Designing a minibinder against a remorin C-terminal domain

The residue that stands out at this site is the phenylalanine ending the target's chain, an aromatic ring on a loop beside an otherwise helical, heavily charged surface. The target is a remorin C-terminal domain-containing protein from flowering plants (Mesangiospermae), possibly just one domain of it. All structures here are modeled, and every effect on binding is a prediction drawn from them rather than a measurement.

Target sequence: MQEKLEKQKAEYVEKMKNKIALIHKEAEEKKAMVEAKRGEDLLKAEEIAAKYRATGTTPNKVLGCF

Starting binder: SMSLREFRRRLRRMKRDYRRAALSPGIFPSEEEADEFFIIALLIMVLSSRLEALIAAGAPEEEIDEVLRELDRAFDEFDRAYARILRKSRARRQ

Structure prediction before any mutation:
């Protein structure tokens, strides 16, 4: 009876540890995808800036289009 | 995450602040800092365009909220950069 209760407690603790680990893994995967998308957006902004510099367009002229 | 109403207000303010800085002679401490400031503003414009495209496409709320979180961080970065530029400009004139 005491032994059965200790087994049930141990099984519950292990299930909770596994759920927590899965939540962390999924959070890290989502974080990595978000960071990759941020990199793409930044590269696009830098490409736009480079195009304006190559044409001699000033930053205040670019903001006229903003 | 930021609401669409807050987003529109912050975008208008960012455009105004950038324009004010760009038209102020000698406000930027260096060309490098001026370029960095310009790139932050462009990042906000890229994210704003992506947000509008997602809304128009009827994208899931989670996707829209993620872009709004990215915009919130970019606006904060812009505001911090603008404050630094103003502090450095005032220090040079004293």
């Amino acid at each position: 009876m005491q032994e059965k209760l200790e087994k049930q407690k141990a099984e519950y603790v292990e299930k909770m540890k596994n759920k927590i680990a899965l939540i962390h893994k999924e959070a890290e995967e989502k974080k990595a995808m978000v960071e990759a998308k941020r990199g793409e957006d930044l590269l696009k902004a830098e490409e736009i800036a480079a195009k304006y510099r190559a044409t001699g367009t000033t930053p205040n002229k670019v903001l006229g289009c903003f | 995450s930021m609401s669409l109403r807050e987003f529109r207000r912050r975008l208008r303010r960012m455009k105004r602040d950038y324009r004010r800085a760009a038209l102020s002679p000698g406000i930027f401490p260096s060309e490098e800092e001026a370029d960095e400031f310009f790139i932050i503003a462009l990042l906000i414009m890229v994210l704003s365009s992506r947000l509008e495209a997602l809304i128009a496409a009827g994208a899931p709320e989670e996707e829209i909220d993620e872009v709004l979180r990215e915009l919130d961080r970019a606006f904060d970065e812009f505001d911090r950069a603008y404050a630094r530029i103003l502090r450095k400009s005032r220090a040079r004139r004293q």

The binder has three helices. The first meets the target's Pro59, Leu63 and terminal Phe66. The second lies along the target from Lys37 to Arg53, with salt bridges from binder Arg50 to target Asp41 and from binder Asp35 to target Arg53. The third faces the target's Lys30 and Arg38. Mutations are always in the binder, and each candidate is made from and compared with the template, meaning the best design so far.

1. Phe38→Met, in helix 2, is predicted to bind far better. The phenylalanine lay against the target's Ala49, Pro59 and Val62, and methionine keeps Ala49 and Val62. Nearby, binder Tyr18 gains a hydrogen bond to the backbone of target Pro59, binder Met14 reaches target Leu63, and binder Leu42 reaches target Tyr52. A slimmer nonpolar side chain probably lets its neighbors settle where the ring crowded them. This candidate becomes the template.

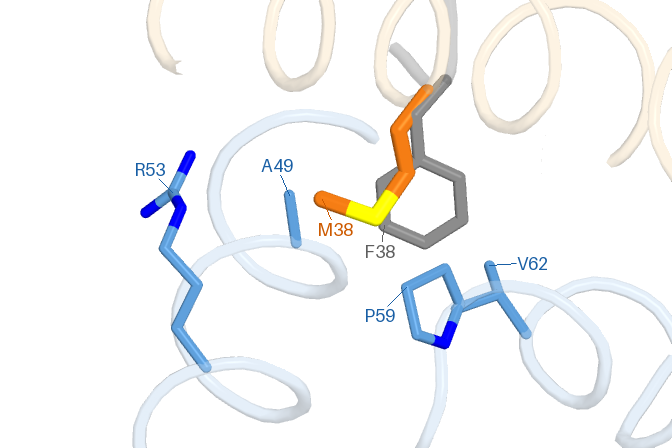
Phe38→Met beside target Ala49, Arg53, Pro59 and Val62, with the old side chain gray, the new one orange and the target's residues blue. Only one of the repeated predictions is pictured each time, with dashes for its possible hydrogen bonds; a bond that most other predictions lack is treated as absent in the text.

2. With Leu23→Tyr, Val46→Lys and Arg73→Glu, one in each helix, predicted affinity falls steeply. No reliable bound arrangement emerges, so only the old contacts offer clues. Leu23 touched target Asn60, Arg73 sat near the like charge of target Arg38, and Val46 nestled against target Asp41, Lys44, Ala45 and Phe66. A lysine in that enclosed spot is a plausible culprit, but the three effects cannot be separated. The template stays.

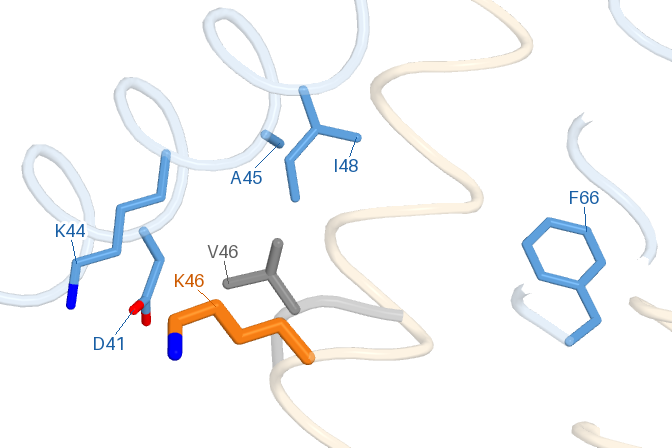
Val46→Lys with target Asp41, Lys44, Ala45, Ile48 and Phe66.

3. Met45→Ala and Val46→Ile, neighbors in helix 2, are together predicted to bind better. Alanine keeps the methionine's contact with target Phe66 and adds Cys65, while isoleucine keeps target Asp41, Lys44 and Ala45 but leaves Phe66. The binder's Leu11, Met14 and Lys15 now close around Phe66, at the cost of Met14's contact with target Leu63 and binder Ala22's with target Pro59 and Asn60. Shrinking residue 45 may make room for the ring, though isoleucine could share the credit. Both mutations enter the template.

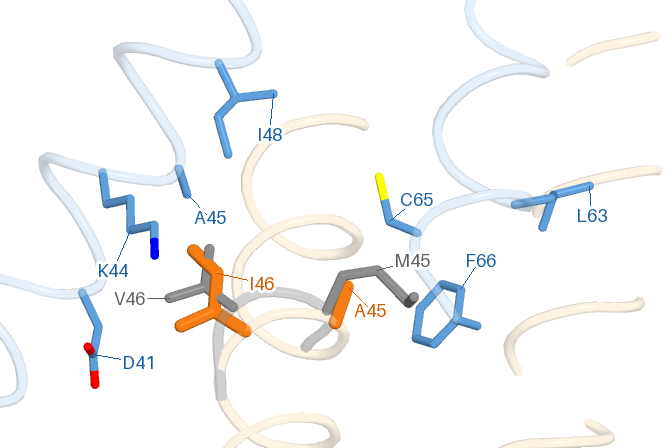
Met45→Ala and Val46→Ile among target Asp41, Lys44, Ala45, Cys65 and Phe66.

4. Ala45→Phe, in helix 2, is predicted to bind worse. Like alanine, the ring touches target Cys65 and Phe66, but binder Leu11 and Ile44 lose Phe66 and binder Lys15 loses target Leu63. New contacts from binder Ala22 to target Pro59 and Asn60, and from binder Ala41 to Phe66, apparently do not compensate. The added bulk seems to disturb the pocket around the target's ring, so alanine stays.

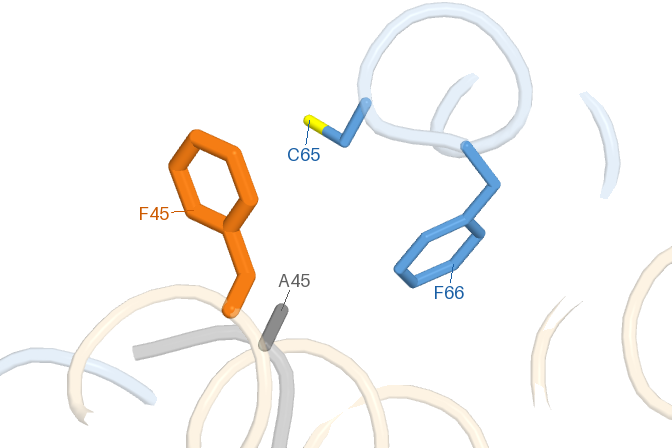
Ala45→Phe next to target Cys65 and Phe66.

5. Pairing Tyr18→Phe in helix 1 with Leu43→Asp in helix 2 lowers predicted affinity sharply. The model cannot place this binder with confidence. Tyr18 had covered target Pro59, Val62 and Leu63 and hydrogen bonded to the Pro59 backbone, while Leu43 rested against target Asp41. One mutation removes a hydrogen bond donor and the other sets a negative charge beside another, and this candidate alone cannot say which matters. Neither is kept.

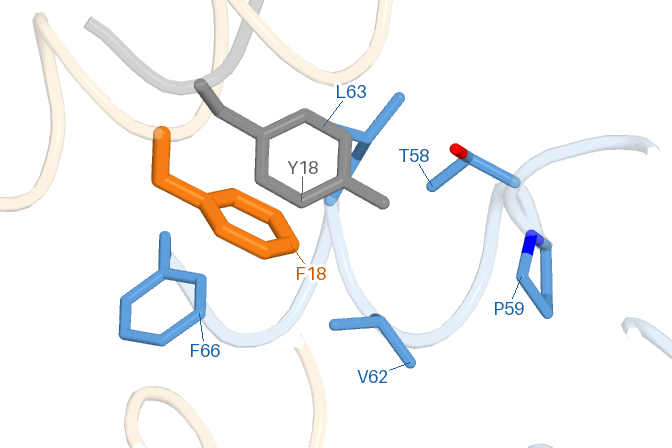
Tyr18→Phe near target Pro59, Val62, Leu63 and Phe66.

6. Arg19→Lys in helix 1 plus Ala45→Leu in helix 2 is predicted to bind worse. Lysine only grazes target Leu63, which arginine leaned on, and leucine keeps target Phe66 but loses Cys65. Binder Leu11 and Ile44 again let go of Phe66, while binder Ala22 and Leu23 gain contacts around target Asn60. The resemblance to candidate 4 suggests crowding at position 45, although the lysine may contribute. The template is unchanged.

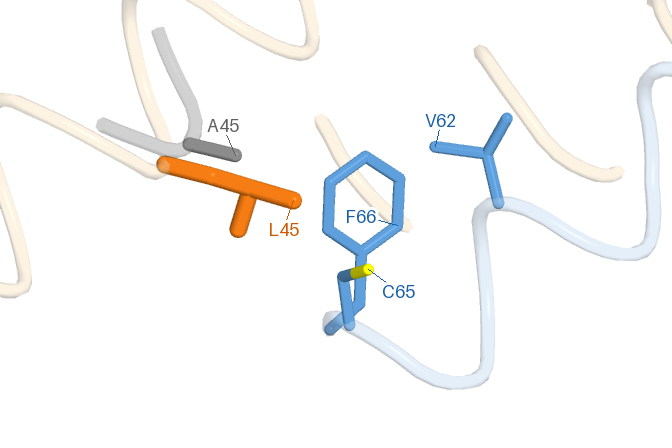
Ala45→Leu beside target Val62, Cys65 and Phe66.

7. Glu66→Ala, in helix 3, leaves predicted affinity about the same. The glutamate touched target Val34, and alanine makes no lasting contact with the target. That touch at the edge of the site appears to be worth little, and with nothing gained the template keeps glutamate.

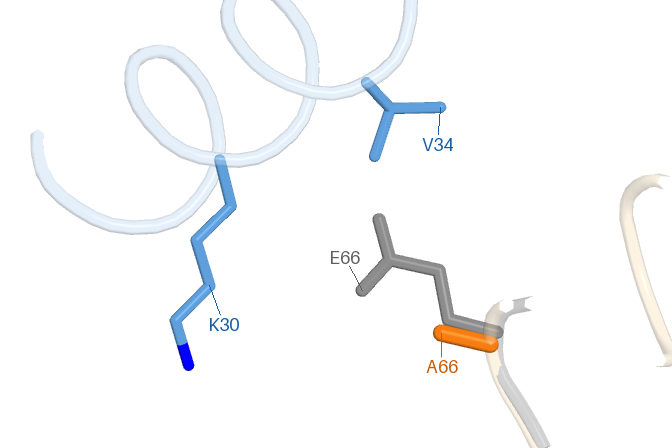
Glu66→Ala opposite target Lys30 and Val34.

8. Tyr18→Phe, alone this time, is predicted to bind about as well as the template. The backbone hydrogen bond disappears, but the ring still covers target Pro59, Val62 and Leu63. Elsewhere, binder Ile39 loses target Ala49 and binder Glu70 loses its salt bridge to target Arg38, while binder Arg73 gains one to target Glu35. The hydroxyl looks dispensable, which points to Leu43→Asp as the likely trouble in candidate 5. Tyrosine stays.

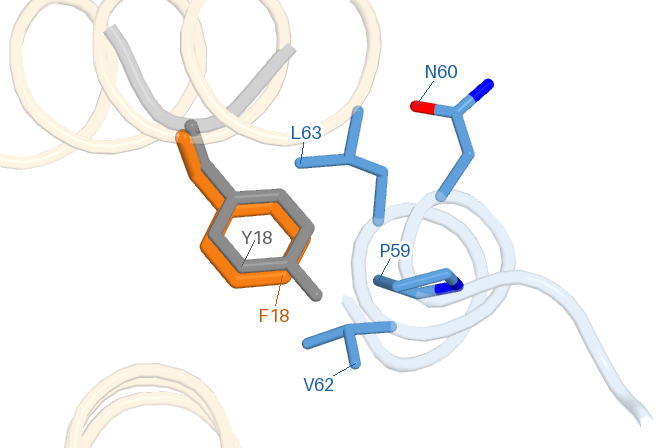
Tyr18→Phe with target Pro59, Asn60, Val62 and Leu63.

9. Arg73→Lys, in helix 3, makes no real difference to predicted affinity. Arginine lay against target Arg38 despite their shared charge, and lysine hardly reaches it. Lost packing and eased repulsion may cancel, or both may be small. The mutation is not carried forward.

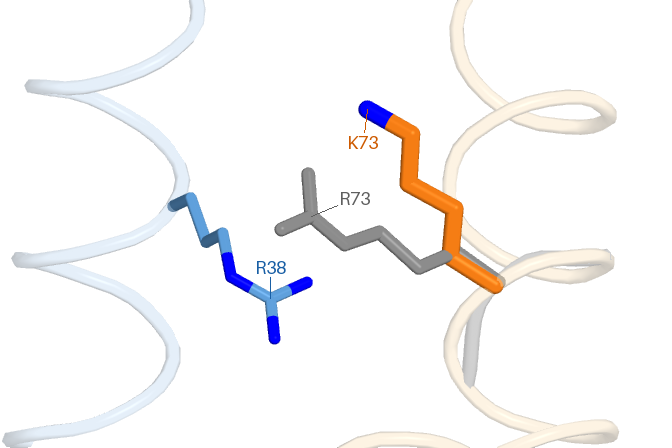
Arg73→Lys facing target Arg38.

10. Lys15→Trp and Tyr18→Glu in helix 1, with Glu70→Gln in helix 3, are predicted to bind far worse. There is no trustworthy model of the complex. In the template, Lys15 lines target Leu63 and Phe66, Tyr18 covers the patch around target Pro59, and Glu70 pairs with target Arg38. Putting a charge on that nonpolar patch could be costly, as could wedging in tryptophan, but neither is tested alone. All three are dropped.

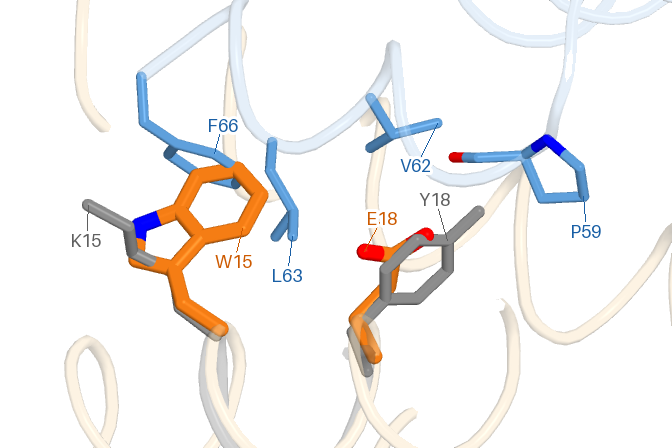
Lys15→Trp and Tyr18→Glu, laid onto the template's pose, with target Pro59, Val62, Leu63 and Phe66.

11. After Met38→Ile, in helix 2, predicted affinity holds roughly level. Methionine touched target Ala49, Tyr52, Pro59 and Val62, whereas isoleucine retains only Pro59. In helix 3, binder Glu77 replaces Glu70 as the partner of target Arg38, and binder Arg73 pairs with target Glu35. Those bridges may offset the loss, or avoiding the original ring may matter more than filling the space. Methionine stays.

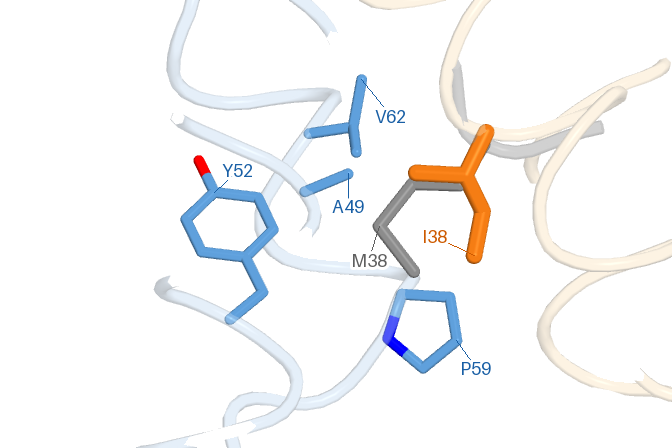
Met38→Ile among target Ala49, Tyr52, Pro59 and Val62.

12. Combining Leu23→Gly in helix 1 with Leu43→Asp and Ala45→Met in helix 2 brings a large fall in predicted affinity. The binder's placement is too uncertain to read new contacts. Leu23 only brushed target Asn60, Leu43 sat against target Asp41, and Ala45 met target Cys65 and Phe66. Aspartate at 43 again accompanies a collapse, consistent with charge repulsion, though glycine may also loosen its helix and methionine restores bulk at 45. The template stands.

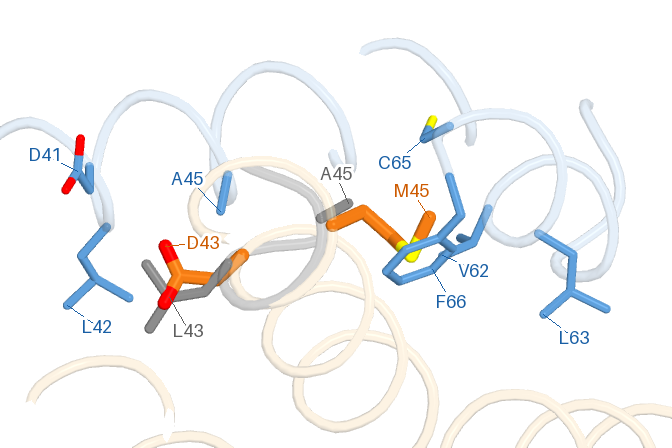
Leu43→Asp and Ala45→Met, laid onto the template's pose, with target Asp41, Leu42, Cys65 and Phe66.

13. Met14→Ile in helix 1, with Met38→Leu and Ile39→Glu in helix 2, is predicted to bind much worse. No dependable docking is found. Met14 had touched target Phe66, Met38 the patch around target Val62, and Ile39 target Glu46 and Ala49. The first two swaps stay nonpolar, so a glutamate facing Glu46 is the natural suspect, though an unconfirmed one. None is kept.

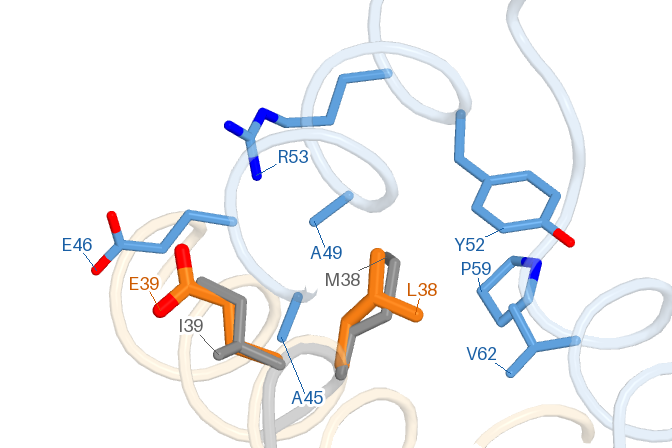
Met38→Leu and Ile39→Glu near target Glu46, Ala49, Tyr52 and Val62.

14. Ile39→Leu, in helix 2, makes predicted affinity fall a long way. Leucine keeps target Glu46 but trades Ala49 for Ala45. Binder Arg73 also comes off target Arg38, while binder Ala22 gains target Pro59 and Asn60. Such modest shifts do not explain so large a drop. Leucine branches farther from the backbone and may simply fit this spot poorly, so isoleucine stays.

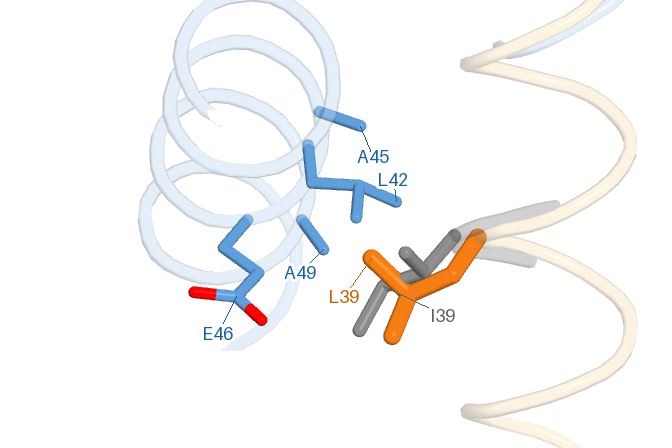
Ile39→Leu against target Leu42, Ala45, Glu46 and Ala49.

15. Ile39→Ala, at the same position, is predicted to bind worse. Alanine still touches target Glu46 but no longer reaches Ala49. It costs less than leucine, which suggests that a gap is easier to tolerate here than bulk of an ill-fitting shape. Isoleucine is kept.

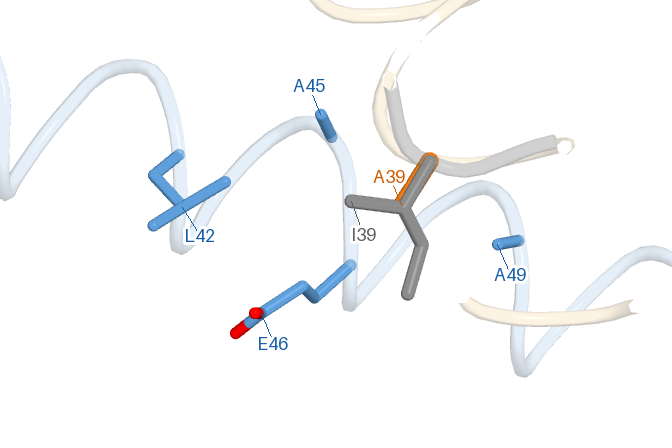
Ile39→Ala against target Leu42, Ala45, Glu46 and Ala49.

16. With Phe7→Tyr in helix 1 and Ser48→His and Glu52→Arg in helix 2, predicted affinity rises. Serine scarcely met target Phe66, whereas histidine rests against it. Positions 7 and 52 make no persistent target contact before or after. Binder Ala45 loses target Cys65, and binder Glu70 moves from target Arg38 to Val34, while binder Glu77 pairs with Arg38 and binder Arg73 with target Glu35. Similar bridges appeared in candidate 11 without a gain, so histidine is the likeliest contributor, though it is not isolated. All three mutations are kept.

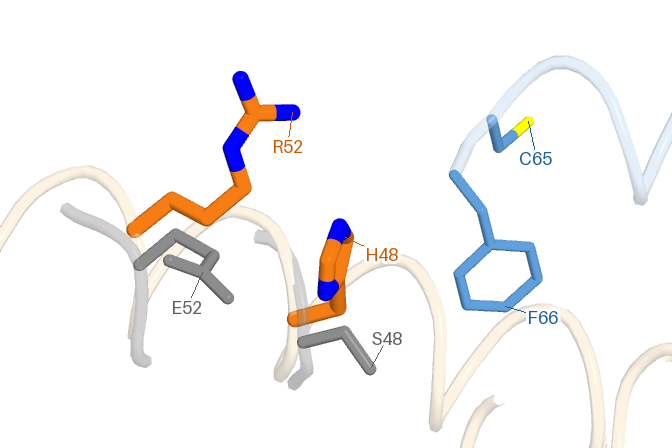
Ser48→His and Glu52→Arg with target Cys65 and Phe66.

Candidate 16 is the best design overall and is predicted to bind far better than the start, with a confidently modeled interface. It carries Phe7→Tyr, Phe38→Met, Met45→Ala, Val46→Ile, Ser48→His and Glu52→Arg.

Final binder: SMSLREYRRRLRRMKRDYRRAALSPGIFPSEEEADEFMIIALLIAILHSRLRALIAAGAPEEEIDEVLRELDRAFDEFDRAYARILRKSRARRQ

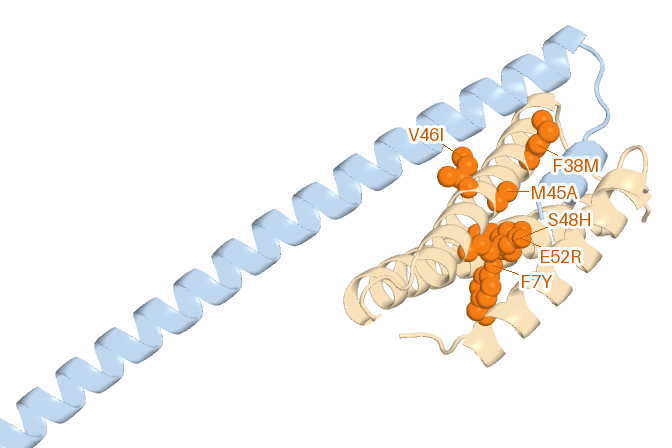
The final complex, with the target pale blue, the binder pale orange and the side chains that differ from the start as orange spheres.

The predictions favor a binder that cradles the target's Phe66, here with Leu11, Met14, Lys15, Ile44 and His48 around a small alanine at 45. Over the target's Pro59, Val62 and Leu63, they favor a ring at binder position 18, either tyrosine or phenylalanine, and methionine or isoleucine in place of a ring at 38. Along the target's long helix, the preferred binder has isoleucine specifically at 39 and nonpolar side chains at 42, 43 and 46, flanked by salt bridges from Asp35 and Arg50. Helix 3 offers further charge pairs but tolerates the single changes tried at 66 and 73.

The predictions argue against bulk at binder position 45 and against leucine or alanine at 39. Charges at 18, 39, 43 and 46 also look best avoided, especially acids facing the target's Asp41 or Glu46, although each was seen only alongside other mutations.